The target is a hemerythrin-like domain-containing protein from unclassified Spirochaetota.

Target sequence: MPFVEWKDELSVGVQSIDAQHKNLLGIINELHDAMQHGKGKDALFSVFEKMSQYADEHFTYEEKILTDHNYPLLAGQKAQHEEFTRKAEEFKEGFDSGRALISVSVLDFLRDWWVSHIAQSDKKYASFLEGKDVK

Starting binder sequence: SRSEAVRFMLSIIMEILEILDDAEENGVDPNYILDEFFESSGGESSSSLSSEEKAARIDELRDMLFEMMIMLLMQ

Structure prediction before any mutation:
Amino acid sequence: MPFVEWKDELSVGVQSIDAQHKNLLGIINELHDAMQHGKGKDALFSVFEKMSQYADEHFTYEEKILTDHNYPLLAGQKAQHEEFTRKAEEFKEGFDSGRALISVSVLDFLRDWWVSHIAQSDKKYASFLEGKDVK
Amino acid sequence: SRSEAVRFMLSIIMEILEILDDAEENGVDPNYILDEFFESSGGESSSSLSSEEKAARIDELRDMLFEMMIMLLMQ
Repeated sequence: MPFVEWKDELSVGVQSIDAQHKNLLGIINELHDAMQHGKGKDALFSVFEKMSQYADEHFTYEEKILTDHNYPLLAGQKAQHEEFTRKAEEFKEGFDSGRALISVSVLDFLRDWWVSHIAQSDKKYASFLEGKDVK
Repeated sequence: SRSEAVRFMLSIIMEILEILDDAEENGVDPNYILDEFFESSGGESSSSLSSEEKAARIDELRDMLFEMMIMLLMQ
């Protein structure tokens, strides 16, 4: 059983972005399935590389589409992403990369990030693009 | 860069997933991680939980971590 299935309510109204999201869900399910079968360690490196490559391709493509369609809230979205990047890079600079175990400070950072994002939506542009013909 | 920041967060999430996997397979004690995510609810320390209750918390945190990865990559 997959961890997550594509549902139409996950659509952001842009077919090409939806295809990228479907690809991500496939990668997520690949790791989840491997962990269910005791193969999580074997899968972690390759899935990490797949997700990293997805992030490189997806973020660039998304910005292009929103720019090409003059998305009016693009500046606000970019500011939110820049703030996330700044916070993560500041924490990374203080992080002791030589540690083998997850520390309490790392767990606090991750938990605080998650709590701040539960009430937020990264799909703000979906209603704007829903009526546009975007490939 | 945003991609580098996302990669850093992914590495943290995946390391936690590995620790949870080790806890279930090798008996590694995950209590300090579980306590950090569940202590704010005023709940019991993970060390006082039955094996079934602890396994349920591990499953819940694993689901949260997978949801975190989805949110992180789809933001």

Every structure and binding outcome described here is predicted by computation, and none is measured in a laboratory.

What happens when the binder has serine in place of both Glu18 and Ile19, and lysine in place of Ile70? These residues touch, respectively, the target's Leu44, its Ile102, and its Val4 and Ile28.

Result: Predicted binding is reduced. The binder's Ser18 hydrogen-bonds to target Lys41, Ser19 has no steady partner, and Lys70 lies against target Leu25 and Ile28. Lost hydrophobic contact and a charge among nonpolar residues may both contribute.

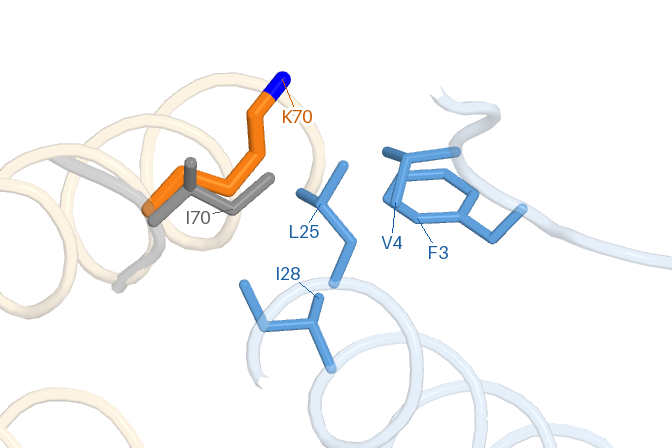
Lysine in place of Ile70 near target Val4, Leu25 and Ile28, with the old side chain gray, the new one orange and the target blue. Dashes in these pictures mark polar contacts in a single prediction; the text counts only contacts that most of the models share.

How does a design fare with tyrosine in place of Leu10, lysine in place of Leu17, leucine in place of Glu18 and alanine in place of Gln75? The first three contact the target's Phe48 and Met51, its Met35, and its Leu44, while Gln75 only grazes the target.

Result: It is far less likely to bind, by the model. No reliable arrangement emerges, so new contacts are unknown. Making two interface leucines more polar is a plausible cause.

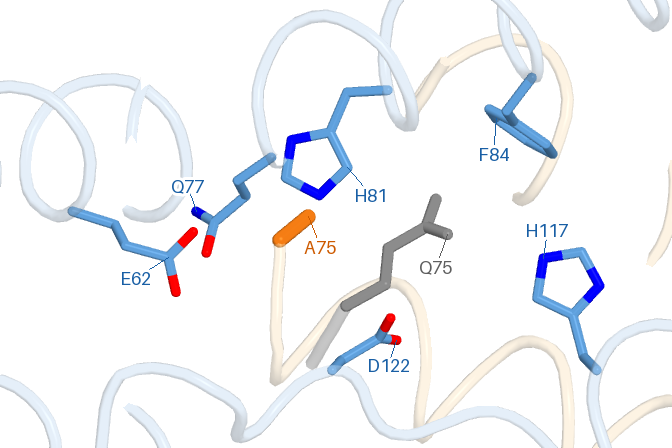
Alanine in place of Gln75, overlaid on the parent pose, near target Glu62, His81, Phe84 and His117.

What about tyrosine in place of both Arg7 and Phe37, with glutamate in place of Gln75? Arg7 touches target Ser52, Phe37 rests on target Leu107, Leu110 and Arg111, and Gln75 makes little contact.

Result: These edits are predicted to weaken binding greatly. The complex is too uncertain for contacts to explain why.

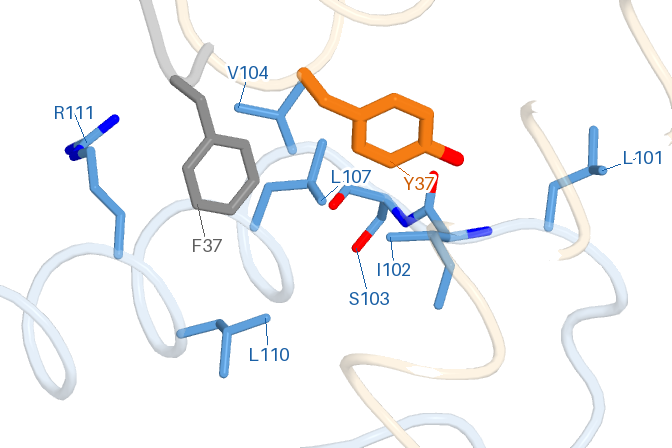
Tyrosine in place of Phe37, overlaid on the parent pose, near target Leu107, Leu110 and Arg111.

What follows from aspartate in place of Glu15, arginine in place of Glu36 and asparagine in place of Phe66? Glu15 touches target Ile102, and Glu36 sits by target Leu107 and the like-charged Asp108. Phe66 covers target Phe3, Ile28, Leu31, His32 and Met35.

Result: Predicted binding is essentially unchanged, and the parent sequence stays. The binder's Arg36 forms a salt bridge with target Asp108 but lies near the positive Arg111. Asn66 keeps only target Phe3, and Asp15 hardly reaches the target. Gains and losses may cancel.

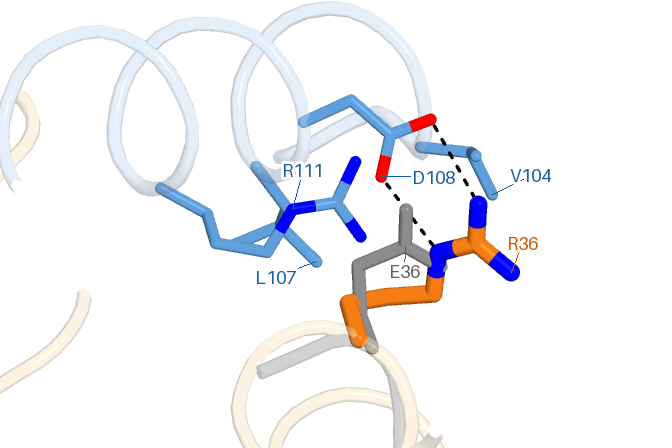
Arginine in place of Glu36, with the old binder overlaid on the new pose, near target Leu107, Asp108 and Arg111.

What do serine in place of Glu4, glutamine in place of Leu10, aspartate in place of Glu25 and phenylalanine in place of Met68 do? Glu4 is near target Glu89, and Glu25 skims target Gly38. Leu10 meets target Phe48 and Met51, and Met68 meets target Leu110, Trp113 and Trp114.

Result: The predicted effect is strongly negative, and the binder cannot be placed reliably. A polar amide at position 10 or a rigid ring at 68 may fit these hydrophobic sites poorly.

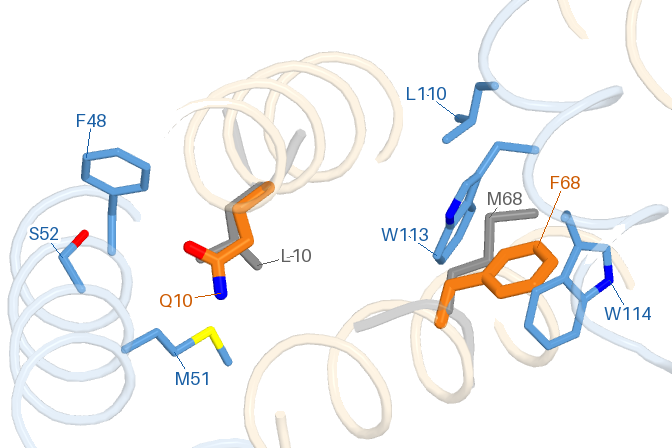
Phenylalanine in place of Met68 and glutamine in place of Leu10, overlaid on the parent pose, near target Phe48, Met51, Trp113 and Trp114.

How does the binder respond to lysine in place of Arg7, tryptophan in place of Tyr32, arginine in place of Glu60 and methionine in place of Glu67? Arg7 touches target Ser52, and Glu67 touches target Trp114. Tyr32 lies on target Leu107 and hydrogen-bonds to the target's Ile102 backbone, while Glu60 has no steady partner.

Result: The edits are expected to enhance affinity, and all four enter the parent sequence. The binder's Met67 nestles among target Phe3, Trp114, Phe128 and Leu129, which probably suit it better than a charged side chain. Lys7 forms a salt bridge with target Asp56, Arg60 reaches target Asp133, and Trp32 trades the hydrogen bond for contact with target Ser103. No edit can be credited alone.

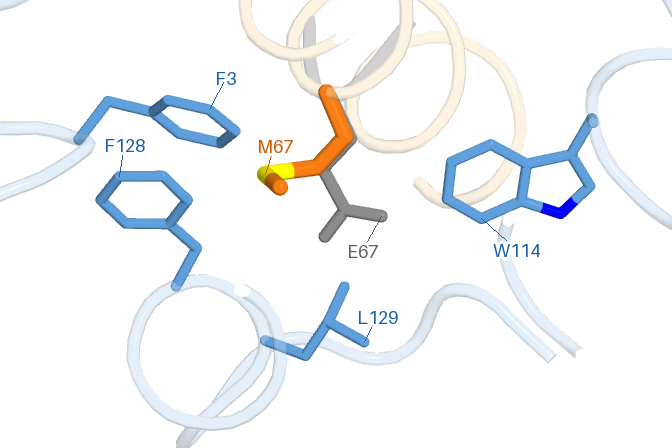
Methionine in place of Glu67 among target Phe3, Trp114, Phe128 and Leu129.

What comes of phenylalanine in place of Ala5, leucine in place of Ile12, aspartate in place of Glu36 and histidine in place of Leu73? Ala5 faces target Phe84 and Thr85, Ile12 touches target Leu101 and Val106, and Glu36 now forms a salt bridge with target Arg111. Leu73 sits among target Leu24, Met51, Tyr54 and Ala55.

Result: Predicted binding is sharply reduced, with no dependable model of the complex. Crowding at position 5 and a polar ring at 73 are possible causes.

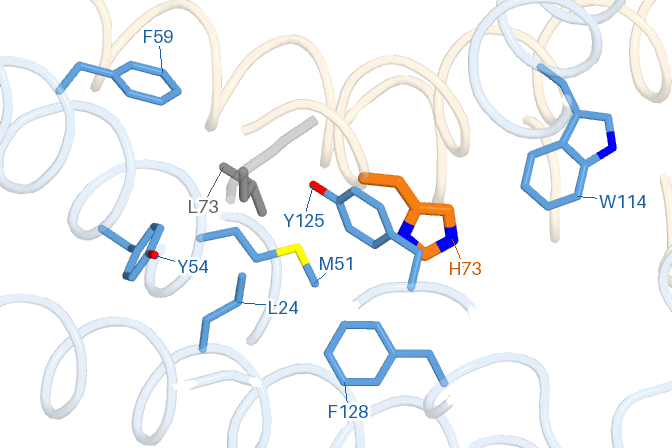
Histidine in place of Leu73, overlaid on the parent pose, near target Leu24, Met51 and Tyr54.

What is the effect of glutamate in place of Asp21, leucine in place of Phe66 and methionine in place of Leu72? Asp21 touches target Met35, Phe66 spans target Phe3, Ile28, Leu31, His32 and Met35, and Leu72 meets target Phe84 and Trp113.

Result: This design is more likely to bind, by the model, and becomes the parent sequence. The binder's longer Glu21 also reaches target Lys41, Leu66 loses only target Met35, and Met72 keeps the same partners. Added contact with the lysine or an easier hydrophobic fit may explain the gain.

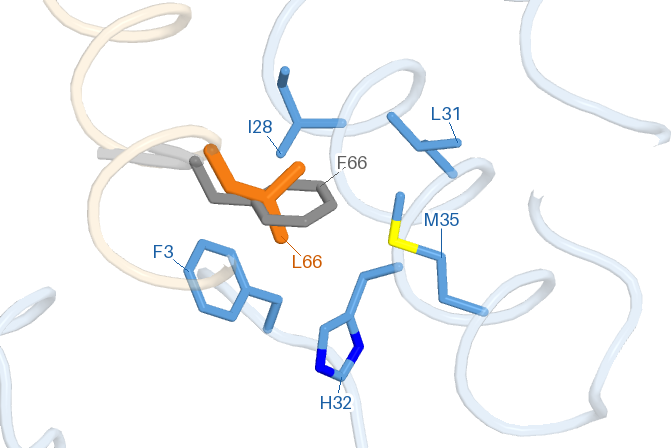
Leucine in place of Phe66 near target Phe3, Ile28, Leu31, His32 and Met35.

What happens with isoleucine in place of Met14, leucine in place of Ile19, valine in place of Pro30 and glutamate in place of Gly43? Met14 touches target Leu31, Leu44, Val47, Phe48 and Met51. Ile19 brushes target Ile102, and the two loop residues have no steady partners.

Result: Predicted binding is improved, and all four edits are carried forward. The binder's Ile14 keeps target Leu44, Phe48 and Met51, its neighbor Leu17 gains target Leu44, and the other edited positions still make little or no contact. The contacts do not clearly explain the improvement.

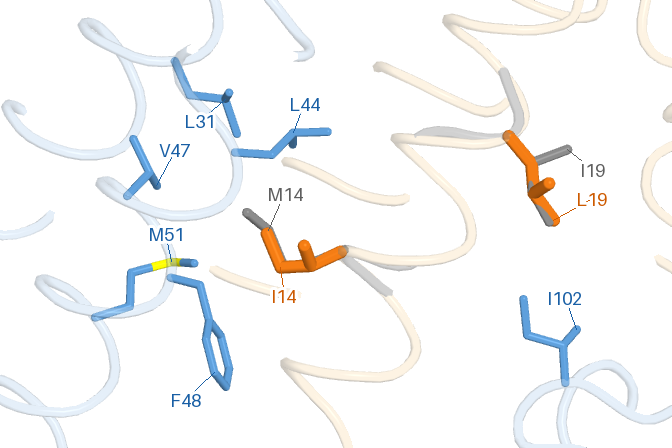
Isoleucine in place of Met14 and leucine in place of Ile19 near target Leu44, Phe48, Met51 and Ile102.

What about phenylalanine in place of Ser11, tyrosine in place of Phe37, aspartate in place of Met67 and isoleucine in place of Leu73? Ser11 touches target Phe48, and Phe37 covers target Leu107, Leu110 and Arg111. Met67 occupies the target's Phe3 and Trp114 cluster, and Leu73 its Leu24 and Tyr54 pocket.

Result: Together they are expected to reduce affinity. The binder's Tyr37 loses both target leucines, and Asp67 gives up target Phe128 and Leu129 for a salt bridge with Lys132. Phe11 adds target Leu101, and Ile73 swaps target Ala55 for Phe59. The hydrophobic losses probably outweigh the gains.

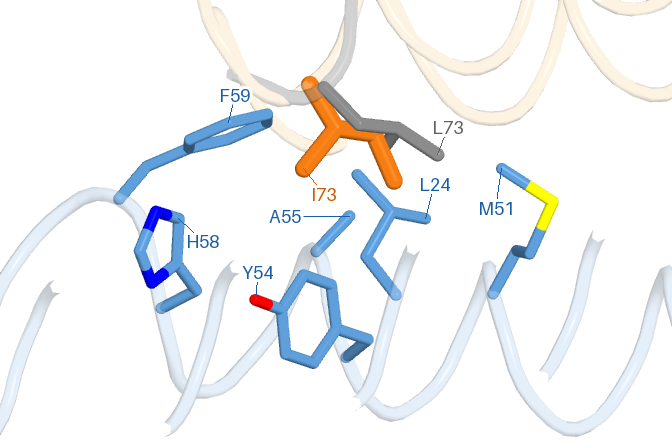
Isoleucine in place of Leu73 near target Leu24, Met51, Tyr54 and Phe59.

How does a design do with leucine in place of both Ala5 and Ile13, lysine in place of Phe37 and tyrosine in place of Met72? Ala5 and Met72 flank target Phe84, while Ile13 and Phe37 share target Leu110.

Result: The predicted effect is heavily negative, and the binder's placement is uncertain. Larger residues may crowd target Phe84, and lysine may be a poor substitute for the ring at 37.

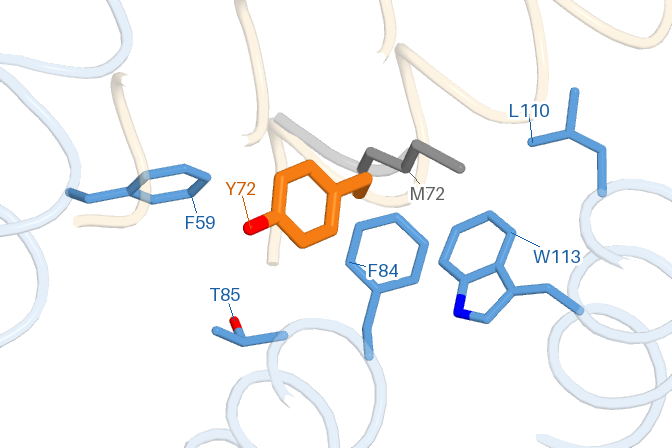
Tyrosine in place of Met72 near target Phe59, Phe84 and Trp113.

What follows from tyrosine in place of Phe8, proline in place of Ile16, aspartate in place of Met64 and glutamine in place of Leu73? Phe8 touches target Phe91, Lys92, Phe95 and Leu101, and Ile16 touches target Ile102. Met64 meets target Trp114 and Val134, and Leu73 lies against target Leu24 and Tyr54.

Result: The design is much less likely to bind, by the model, and yields no trustworthy contacts. Proline may disrupt the first helix, while the other edits add polarity at hydrophobic sites.

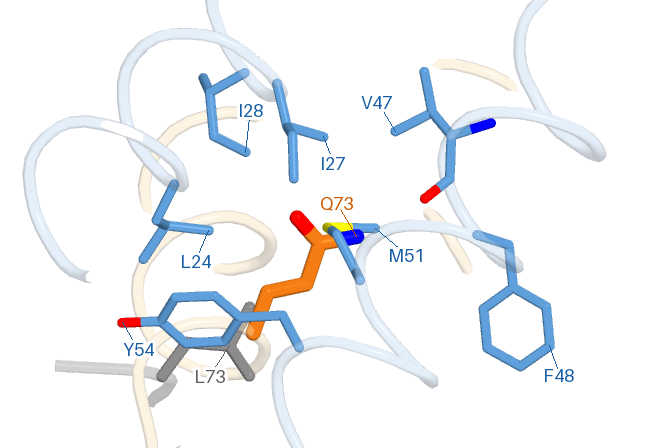
Glutamine in place of Leu73, overlaid on the parent pose, near target Leu24, Met51 and Tyr54.

What do glutamine in place of both Val6 and Glu25, and glutamate in place of Leu73, bring? Val6 rests on target Phe59 and Phe84, Glu25 grazes target Gly38 and Lys41, and Leu73 occupies the pocket by target Tyr54.

Result: They are predicted to weaken binding severely, leaving the complex ill defined. Burying polar groups at positions 6 and 73 is probably costly.

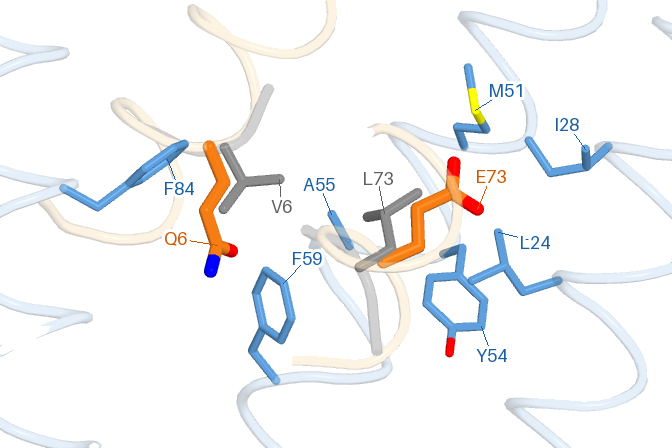
Glutamate in place of Leu73 and glutamine in place of Val6, overlaid on the parent pose, near target Leu24, Tyr54, Phe59 and Phe84.

What about leucine in place of Ile14, glutamate in place of Met69 and lysine in place of Leu73? All three touch target Met51, with Ile14 also on target Leu44 and Phe48, Met69 on target Ile28, and Leu73 on target Leu24, Tyr54 and Ala55.

Result: Predicted binding is greatly reduced, and no convincing arrangement is found. The two new charges would face a largely nonpolar surface, a likely reason.

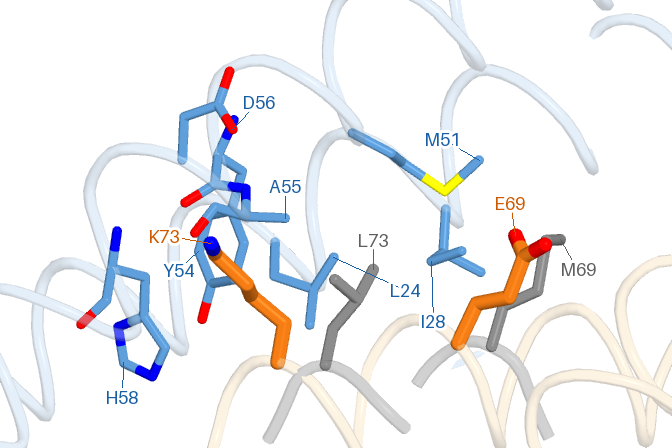
Lysine in place of Leu73 and glutamate in place of Met69, overlaid on the parent pose, near target Leu24, Ile28, Met51 and Tyr54.

What happens with tryptophan in place of both Phe8 and Glu18, and isoleucine in place of both Met64 and Leu66? Phe8 lies by target Phe91 and Phe95, Glu18 by target Leu44, and Met64 by target Trp114 and Val134. Leu66 touches target Phe3, Ile28, Leu31 and His32.

Result: The predicted effect is about neutral, so the parent sequence is kept. The binder's Trp8 adds target Ala88 and Trp18 adds target Lys41. Ile64 keeps the same partners, but Ile66 loses target Leu31 and His32, perhaps offsetting the gains.

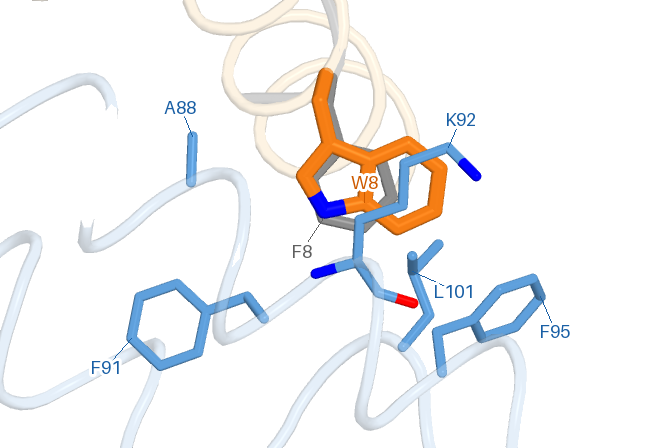
Tryptophan in place of Phe8 near target Ala88, Phe91, Lys92, Phe95 and Leu101.

How does the binder fare with phenylalanine in place of Ser11, leucine in place of Glu18, aspartate in place of Glu36 and tryptophan in place of Met64? Ser11 touches target Phe48, Glu18 touches target Leu44, and Met64 touches target Trp114 and Val134. Glu36 lies on target Leu107 and pairs with target Arg111.

Result: This combination is expected to reduce affinity substantially. The binder's shorter Asp36 loses both those partners yet stays near the like-charged target Asp108. Phe11 adds nothing, while Leu18 and Trp64 touch more of the target. The lost salt bridge may matter, or the added bulk may disturb the fit.

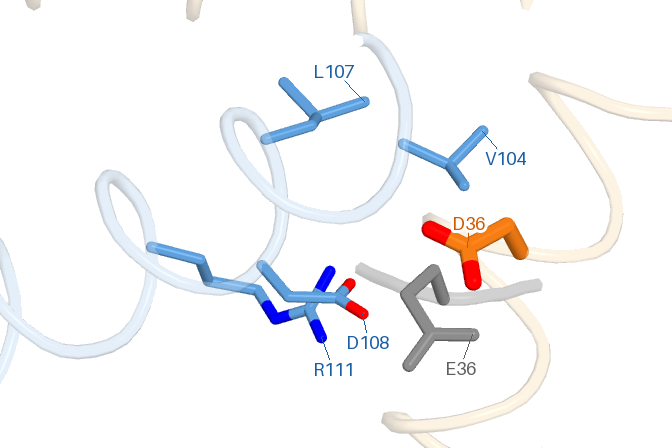
Aspartate in place of Glu36 near target Val104, Leu107, Asp108 and Arg111.

What comes of leucine in place of Ile33, arginine in place of Glu36, phenylalanine in place of Met64 and aspartate in place of Met74? Ile33 touches target Leu107, Glu36 pairs with target Arg111, and Met64 meets target Trp114 and Val134. Met74 lies on target His21, Leu24 and Tyr125.

Result: The predicted effect is negative. The binder's Asp74 hydrogen-bonds to target His21 and Tyr125 and pairs with Lys124, but loses Leu24. Arg36 pairs with target Asp108 while sitting near the positive Arg111, and Leu33 and Phe64 keep the old contacts. The new polar bonds may not repay the cost of shielding a charge from water.

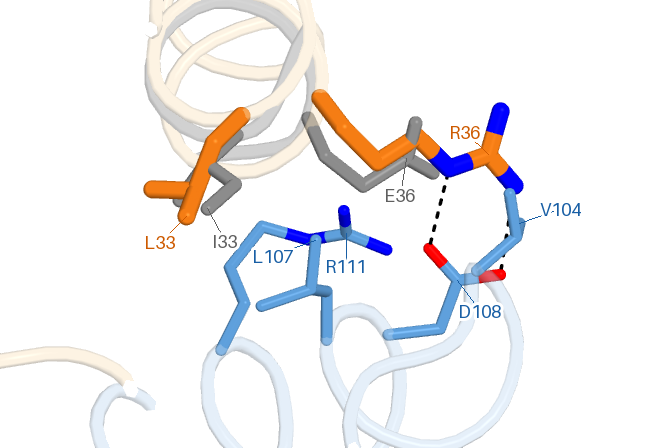
Arginine in place of Glu36 and leucine in place of Ile33 near target Leu107, Asp108 and Arg111.

What is the effect of proline in place of both Leu10 and Ser40, alanine in place of Ser11 and aspartate in place of Trp32? Leu10 and Ser11 touch target Phe48, Trp32 covers target Ile102 and Leu107, and Ser40 skims target Arg111.

Result: These edits are predicted to weaken binding considerably. The binder's Pro10 loses target Phe48 and Asp32 has no steady partner, while Ala11 and Pro40 change little. A distorted helix and lost hydrophobic cover are likely reasons.

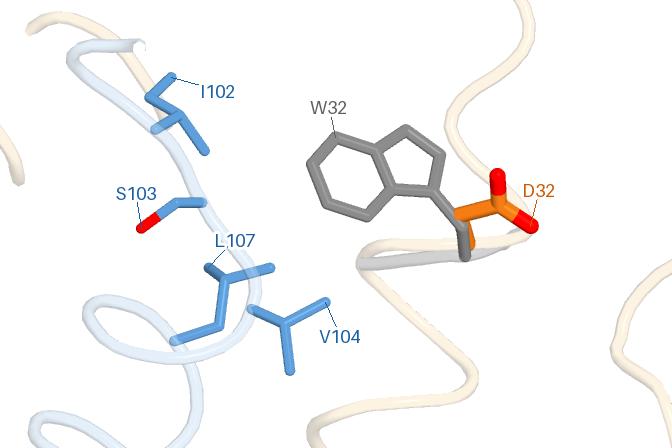
Aspartate in place of Trp32 near target Ile102, Ser103, Val104 and Leu107.

The best design overall is the one that introduces Ile14, Leu19, Val30 and Glu43, on top of Lys7, Trp32, Arg60 and Met67, and then Glu21, Leu66 and Met72. By the model, it is far more likely to bind than the starting binder.

Final binder sequence: SRSEAVKFMLSIIIEILELLEDAEENGVDVNWILDEFFESSGEESSSSLSSEEKAARIDRLRDMLLMMMIMMLMQ

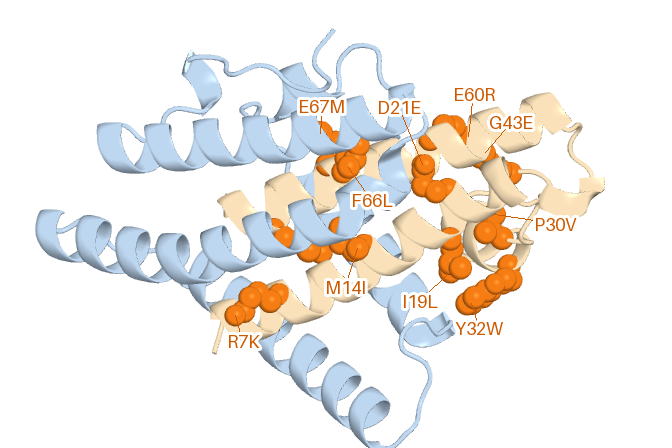
The whole final complex, with the target pale blue, the binder pale orange and side chains that differ from the start as orange spheres.

What does this target want from a binder? The predictions favor a broad hydrophobic interface, although the edits come in groups and each position's role is inferred. On the binder's first helix, Ala5 and Val6 fit against target Phe84, an aromatic residue at 8 meets target Phe91 and Phe95, and Leu10 and Ile14 cover target Phe48. On the second, Trp32 and Phe37 cover target Leu107. The third supplies leucine at 66 and 73 and methionines at 67, 68, 69, 72 and 74, facing nonpolar target residues such as Phe3, Leu24, Ile28, Met51, Trp113 and Trp114.

The favored charges on the binder have partners: Lys7 with target Asp56, Glu21 and Asp22 near target Lys41, Glu36 with target Arg111, and Arg60 with target Asp133. The predictions disfavor designs with polar or charged residues at hydrophobic positions, notably 10 and 73, as well as those with proline within the first helix, bulk at 5, aspartate at 36, or tyrosine or lysine at 37.